# Mutations in a minibinder directed at CutA

The target was the divalent-cation tolerance protein CutA from Parasphingorhabdus.

Target sequence: MTGSLSLIYSTFGSEEEARDVAKTLLLEKLIACANHFPAILSQYEYQGKFHEDREFPVLFKTAPELVKPAGERLLGLHSFDTPAVLHWQVEASNPGYEKWLLGQLIKPPR

Starting binder sequence: NEEEEEGELSEEERARRHPRRASPAKRALKRRVDAEIARLLERIEAGEDEEAVQQEILAVIPENTPAFYAIMAQ

Here is the predicted structure of the unmutated complex.
């Protein structure tokens, strides 16, 4: 029925960066909430070499209409050249939570 | 050297050395966008119409930049 919220997932090279990016997106009202997780081990190949890094995951919550500007802002803020910026839509089962979340955000353009 | 997490390098210095680190051009663009949005947020604090200024914030965020658009178009 509602499918009116979006989640954005990214990982950062440091906790300080994760907190700074989340604060920026919150202050600009492009996201309503950021959930920070404990550090993870990321394994990947990049430019022909194997890497293992500690990364700091964050789940950002916003409106579907703001996913593009929030994602583009996140890409621009991110210290990586090719960061993971993934998103999907969800339904909020709690209308009060949904209303609160949408009320924290920039009103999207018409 | 690189085995010592924070003994030799600041966090900013570590970020610049990360294998997937952002280019100088990307960092320069970030600085310009950050500064422009900061000025827009100051206008809200100074009492300008918040909703109108927020539309300017959305317009400042890069989209369809030549580099970004070229990547997405492939």
């Amino acid at each position: 029925m509602t499918g009116s919220l979006s989640l954005i997932y990214s990982t950062f090279g440091s906790e300080e960066e994760a907190r700074d990016v989340a604060k920026t997106l919150l202050l600009e009202k492009l996201i309503a909430c950021a959930n920070h997780f404990p550090a993870i081990l990321s394994q990947y190949e990049y430019q022909g070499k194997f890497h293992e890094d500690r990364e700091f995951p964050v789940l950002f919550k916003t409106a579907p209409e703001l996913v593009k500007p929030a994602g583009e802002r996140l890409l621009g803020l991110h210290s990586f050249d090719t960061p993971a910026v993934l998103h999907w839509q969800v339904e909020a089962s709690n209308p009060g939570y949904e209303k609160w979340l949408l009320g924290q955000l920039i009103k999207p353009p018409r | 050297n690189e085995e010592e997490e924070e003994g030799e390098l600041s966090e900013e210095e570590r970020a610049r050395r990360h294998p997937r680190r952002a280019s100088p051009a990307k960092r320069a663009l970030k600085r310009r966008v950050d500064a422009e949005i900061a000025r827009l947020l100051e206008r809200i604090e100074a009492g300008e119409d918040e909703e109108a200024v927020q539309q300017e914030i959305l317009a400042v965020i890069p989209e369809n930049t030549p580099a970004f658009y070229a990547i997405m178009a492939q």

All structures and changes in binding described here were computed, and none was confirmed by measurement.

## Round 1: A59E

Upon A59E, the complex was predicted to form less readily than with the starting design. Binder A59, in helix 3, had no stable contact with CutA, and the variant could not be placed reliably, so contacts did not explain the loss. Alanine was kept.

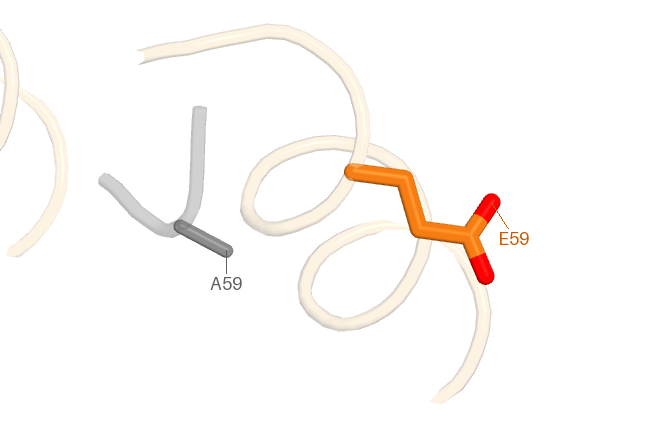
A59E on the earlier pose, with the old side chain gray and the new one orange; target residues, blue in other close-ups, are too distant to appear. Throughout, dashed lines are the polar contacts of just the one model drawn; the text goes by what most predictions agree on, which may be fewer bonds.

## Round 2: P19H+A59E+Y69K

The P19H+A59E+Y69K variant was predicted to bind less tightly than the starting design and was dropped. Binder loop residue P19 had rested against target H51, whereas A59 and Y69 in helix 3 lacked lasting contacts. The new arrangement was uncertain, and A59E, already unfavorable alone, may have contributed.

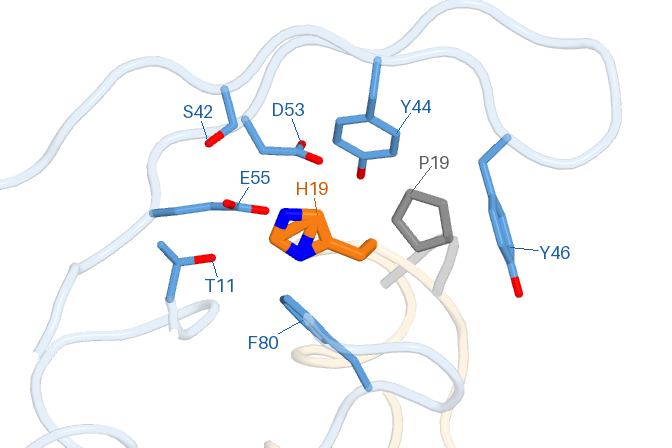
P19H overlaid on the earlier pose, near target Y44, Y46, D53 and F80.

## Round 3: A15H+P19H+K26F

Carrying A15H+P19H+K26F, the binder was predicted to bind far better and became the best design so far. In helix 1, A15 had grazed target S79, whereas H15 packed against target H51. Binder residue 19 moved from target H51 to F80. In helix 2, F26 preserved the packing against target G76 but lost lysine's hydrogen bonds to the backbone of target L75, H78 and F80.

The binder also shifted. Its H18 gained packing against target Y44, and its T65 packed against and hydrogen-bonded to target E72, while its R20 lost packing against target Y44 and Y46 and a salt bridge to E55. No single mutation could be credited.

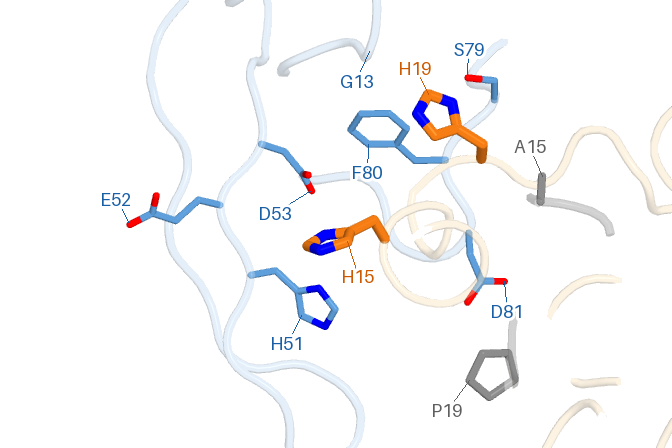
P19H and A15H, with the old binder overlaid on the new pose, near target H51, S79 and F80.

## Round 4: H18K+I61M+P62T

H18K+I61M+P62T brought a large predicted loss of affinity and was discarded. Binder loop residue H18 had packed against target Y44 and F80, hydrogen-bonding to Y44 and, backbone to backbone, to D81. In helix 3, I61 had nestled among target L30, P69, E72 and R73, and binder P62 had brushed target E72. Either packed site may have suffered, but no dependable structure emerged.

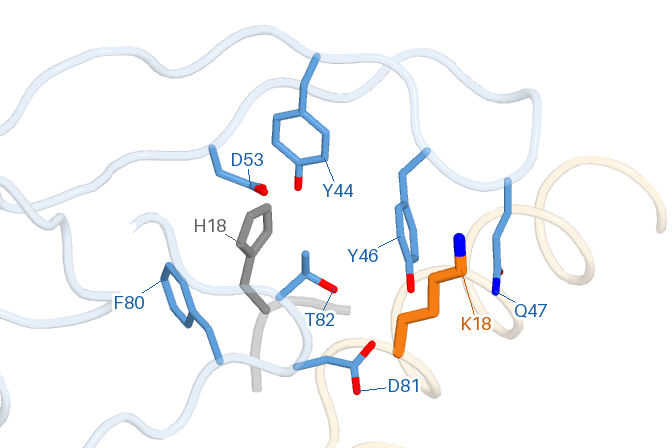
H18K on the earlier pose, near target Y44, F80 and D81.

## Round 5: R14A+H18A+I61L

The binder with R14A+H18A+I61L greatly underperformed the best design so far in predicted binding, and its placement was unresolved. Binder R14, in helix 1, had only skimmed target Q47. Removing the ring of binder H18 or altering the branching of its I61 therefore seemed likelier causes.

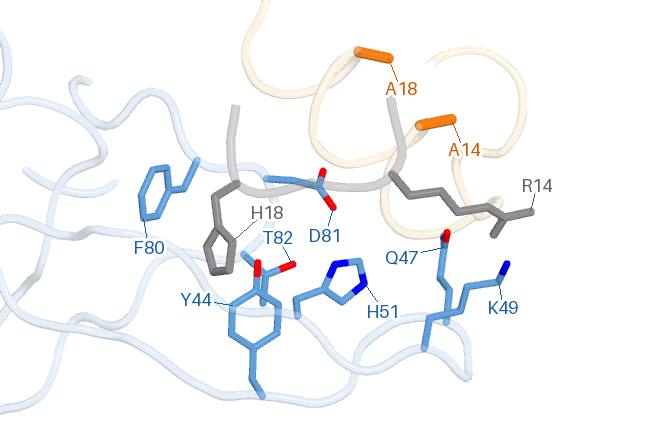
H18A and R14A on the earlier pose, near target Y44, Q47 and F80.

## Round 6: F26K

Applied to the best design so far, F26K strongly disfavored modelled binding, so phenylalanine stayed. Binder F26 had lain against target G76. Lysine might have recovered its original hydrogen bonds to the target backbone, but the model was too uncertain to show them or explain the loss.

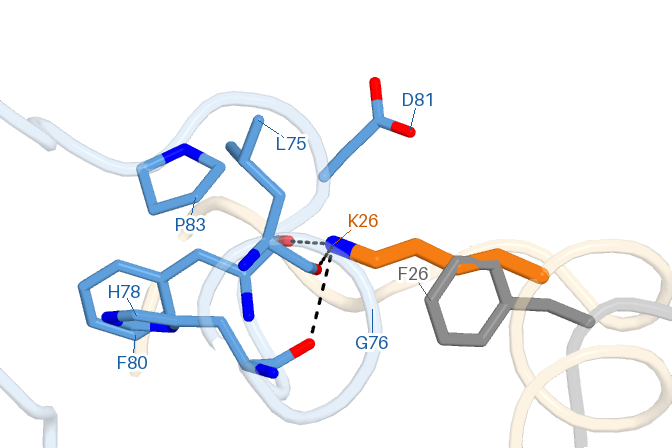
F26K beside target L75, G76, H78 and F80.

## Round 7: Y69K

Upon Y69K, the complex was expected to form far less readily, and its geometry was unclear. Although initially without a stable partner, binder Y69 packed against target L75 in the best design so far. A flexible, charged lysine probably covered that leucine less well than an aromatic ring.

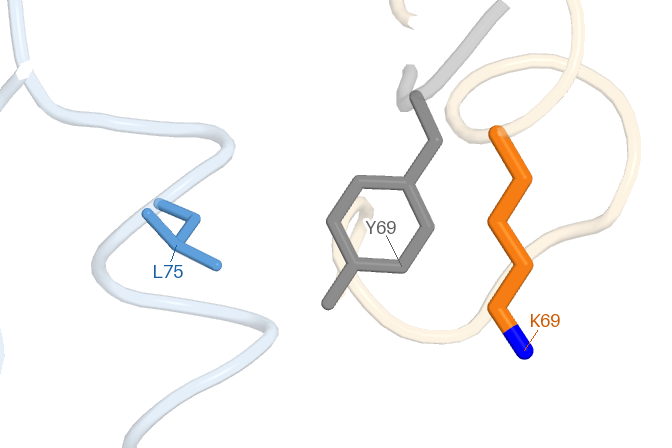
Y69K on the earlier pose, beside target L75.

## Round 8: H15G+H19Y+I37E

The H15G+H19Y+I37E variant was predicted to bind far less tightly and could not be positioned with confidence. Binder H15 and H19 had contacted target H51 and F80, respectively, and binder I37, in helix 2, had packed against target E28 and R73. Glycine may have loosened helix 1, tyrosine crowded the loop, or glutamate repelled target E28.

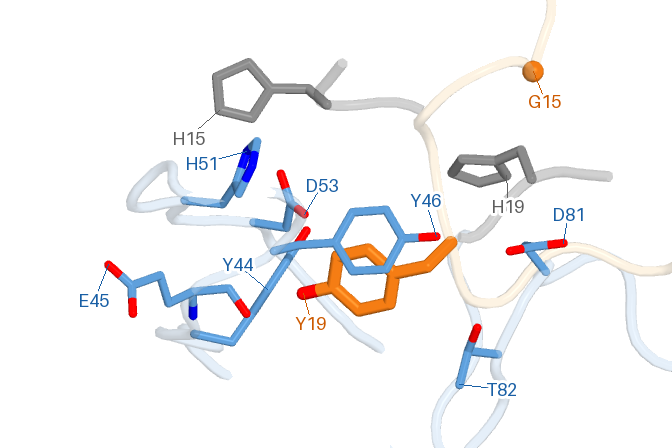
H19Y and H15G on the earlier pose, near target Y44, H51 and D81.

## Round 9: H18R

Carrying H18R, the binder was predicted to bind far worse, with no trustworthy placement. Arginine can donate hydrogen bonds, but its long, charged side chain presumably could not reproduce the compact fit of histidine against target Y44 and F80.

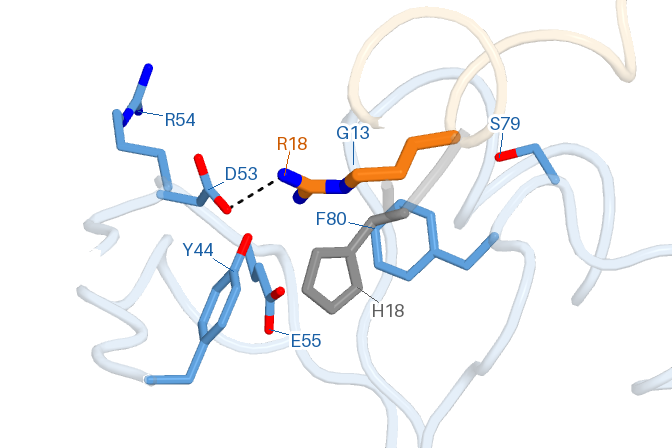
H18R among target Y44, D53, E55 and F80.

## Round 10: R20L+K30H+Q54V

For R20L+K30H+Q54V, the prediction was a large loss of affinity. Binder R20 had lightly touched target S79, F80 and D81. In the binder's helices, K30 had packed against target L77, and Q54 against target I106. All three replacements shortened polar side chains, but without a reliable complex the cause remained open.

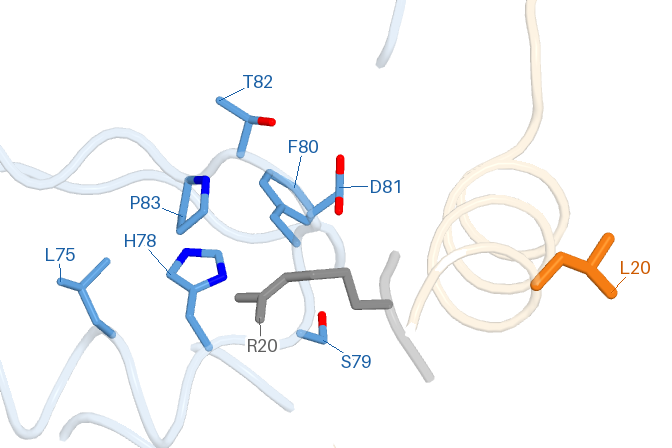
R20L on the earlier pose, near target S79, F80 and D81.

## Round 11: H18F

With H18F, predicted binding fell far short of the best design so far, still that of round 3. The bound arrangement was uncertain. Phenylalanine retained a ring but lacked the nitrogens needed to hydrogen-bond to target Y44, suggesting that aromatic packing alone was insufficient.

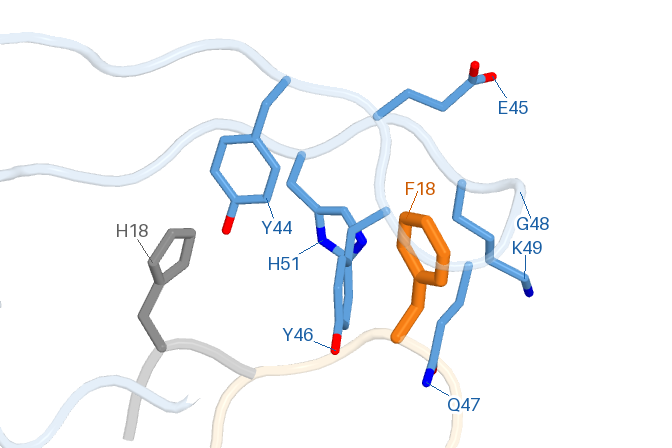
H18F on the earlier pose, near target Y44, Y46 and H51.

## Round 12: P62E

Introducing P62E favored predicted binding and gave a new best design so far. Both proline and glutamate only brushed target E72. Meanwhile, binder Q55 lost its packing against target P109, and binder T65 its hydrogen bond to target E72. These contacts did not explain the gain, although replacing proline, which lacks a backbone amide hydrogen, may have steadied helix 3.

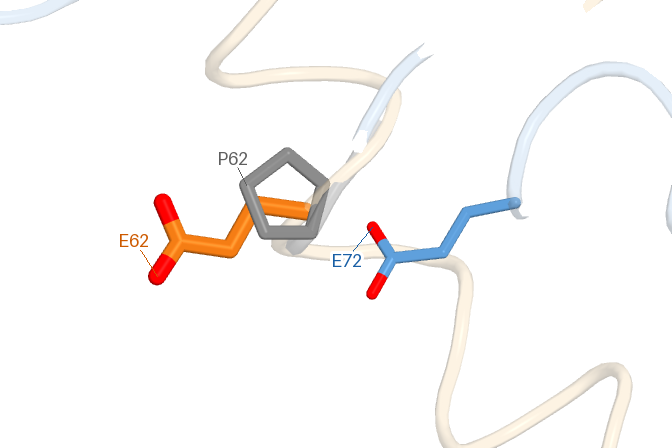
P62E beside target E72.

## Round 13: R17G

Upon R17G, the complex was predicted to form about as readily, and arginine was retained. Binder loop residue R17 had grazed target D81, whereas glycine hydrogen-bonded through its backbone to target H51. Binder H19 gained packing against target E55, and binder R20 a backbone hydrogen bond with target D81, without evident net benefit.

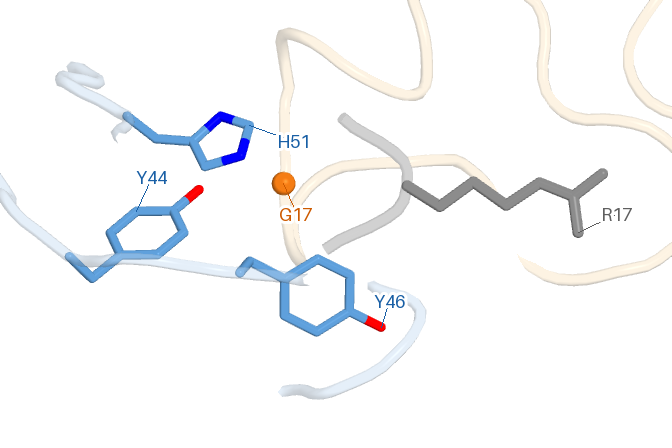
R17G, with the old binder overlaid on the new pose, near target Y44, Y46 and H51.

## Round 14: Q54M

The Q54M variant was computed to bind far less tightly. Methionine kept this helix 3 position against target I106 and also reached target K29, but binder L41 lost its packing against target E28. That loss, or removal of a polar amide near charged residues, may have outweighed the added contact.

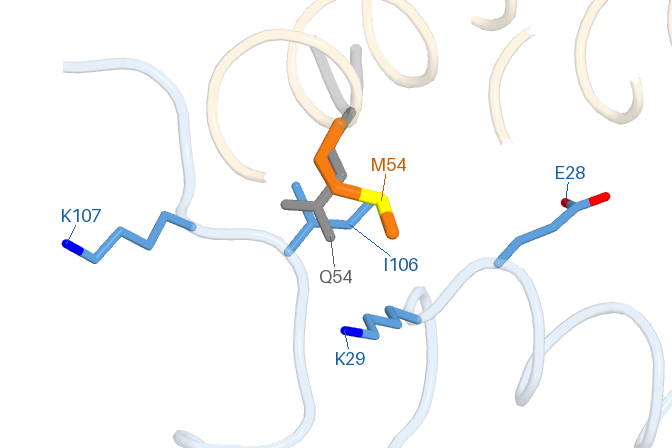
Q54M among target E28, K29, I106 and K107.

## Round 15: I37V

Carrying I37V, the binder was expected to bind far worse. Isoleucine had spanned target E28 and R73, whereas valine, one carbon smaller, reached only E28. Packing against the long side chain of target R73 thus appeared important.

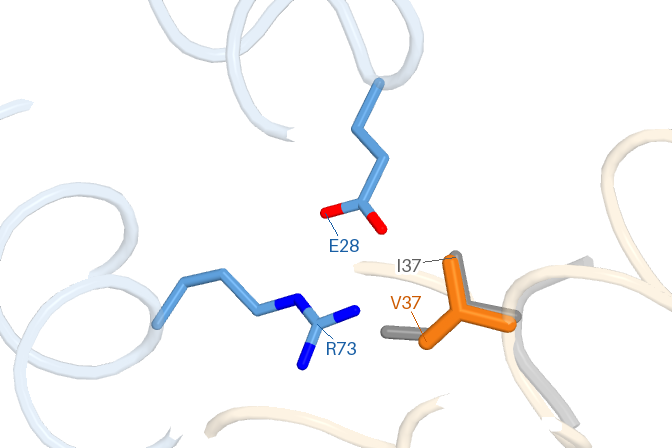
I37V beside target E28 and R73.

## Round 16: I57K

I57K incurred a predicted loss of affinity. Binder I57, in helix 3, had scarcely met target I106. Lysine hydrogen-bonded to the backbone of target E28, and binder Q55 gained bonds to that of target P108 and R110. However, binder L41 and I61 lost their packing against target E28 and L30, respectively, which the polar contacts apparently did not repay.

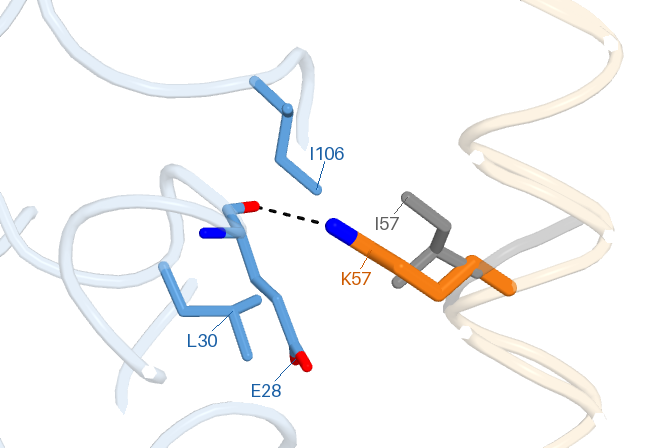
I57K among target E28, L30 and I106.

## Round 17: R14S+E51D+I57T

The binder with R14S+E51D+I57T underperformed the best design so far in modelled binding. Its S14 lost arginine's marginal contact with target Q47, and its T57 still only skimmed target I106. In helix 3, the shorter D51 kept the salt bridge to target K107 but no longer packed against it. This may have contributed, despite a new salt bridge between binder R17 and target D53.

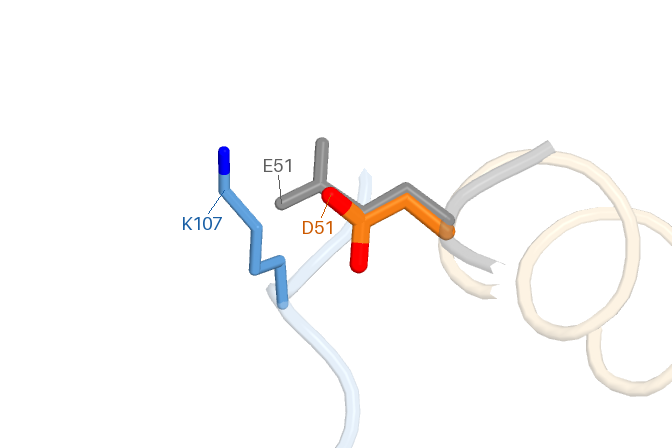
E51D beside target K107.

## Round 18: H18Y+D34E+F68Y

Applied together, H18Y+D34E+F68Y strongly disfavored predicted binding, leaving the round 12 design in place. Binder H18 and F68 had packed against target Y44 and G76, respectively, and binder D34 had formed a salt bridge with target R73. Each replacement was larger and might have disturbed the fit, but no credible placement was obtained.

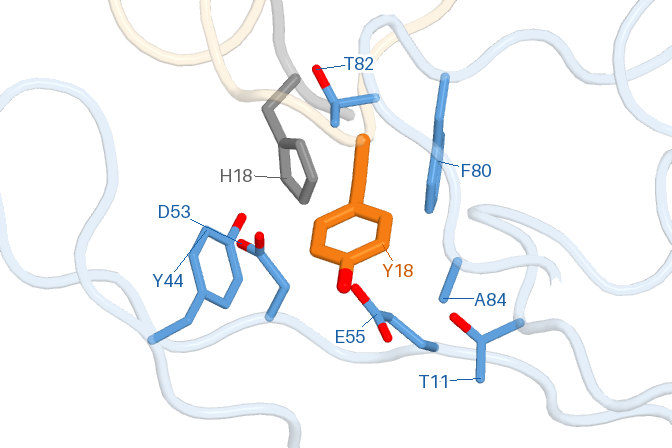
H18Y among target Y44, D53, E55 and F80.

## Round 19: F26K

Upon F26K, the complex was predicted to form more readily, and the mutation was kept. Binder K26 maintained packing against target G76 and restored hydrogen bonds to the backbone of target L75, H78 and F80. Its ammonium group plausibly suited the carbonyls exposed where the target helix ended. The same mutation had fared far worse in round 6, in a binder differing only by the absence of P62E, so its effect depended on context.

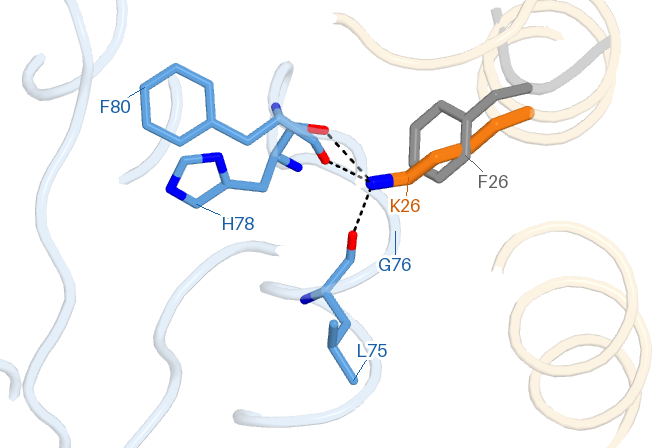
F26K beside target L75, G76, H78 and F80.

## The design with A15H+P19H+P62E

The best design overall carried A15H+P19H+P62E and was predicted to bind far better than the start, with a confidently modelled interface.

Final binder sequence: NEEEEEGELSEEERHRRHHRRASPAKRALKRRVDAEIARLLERIEAGEDEEAVQQEILAVIEENTPAFYAIMAQ

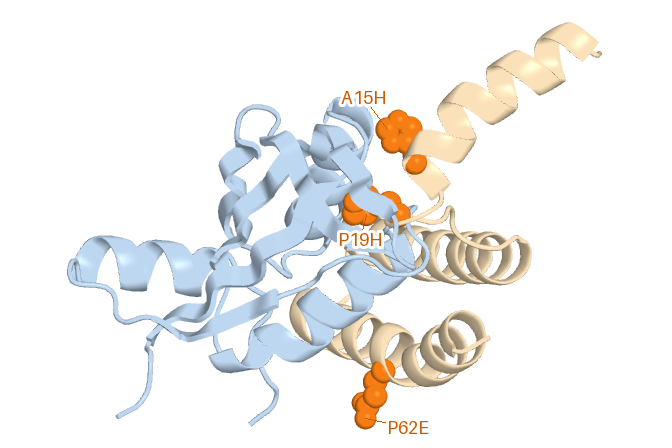
The final complex, with the target pale blue, the binder pale orange and side chains differing from the start as orange spheres.

The predictions favored a binder with well-fitted nonpolar side chains on its helices: I37 against target E28 and R73, L58 against target P69 and I106, and I61 among target L30, P69, E72 and R73. Binder F68, Y69 and M72 covered target L75 and G76. Around these, binder D34 and E50 supplied acids for target R73 and K29, while binder K30, Q54, Q55 and T65 met target L77, I106, K107 and E72, respectively. Many of these positions were never varied alone.

The target backbone from L75 to D81 was served by hydrogen bonds from the backbone of binder R20 and A22 and from binder K26, which was preferred to phenylalanine only with glutamate at binder position 62. None of the three retained mutations lay among the main final contacts, suggesting indirect effects.

The predictions argued against replacing binder H18, although it too lay outside those contacts, and against shortening the binder's I37, exchanging its Q54 for methionine, or introducing lysine at positions 57 or 69 or glutamate at 59. Preserving existing packing was generally favored over adding contacts at its expense.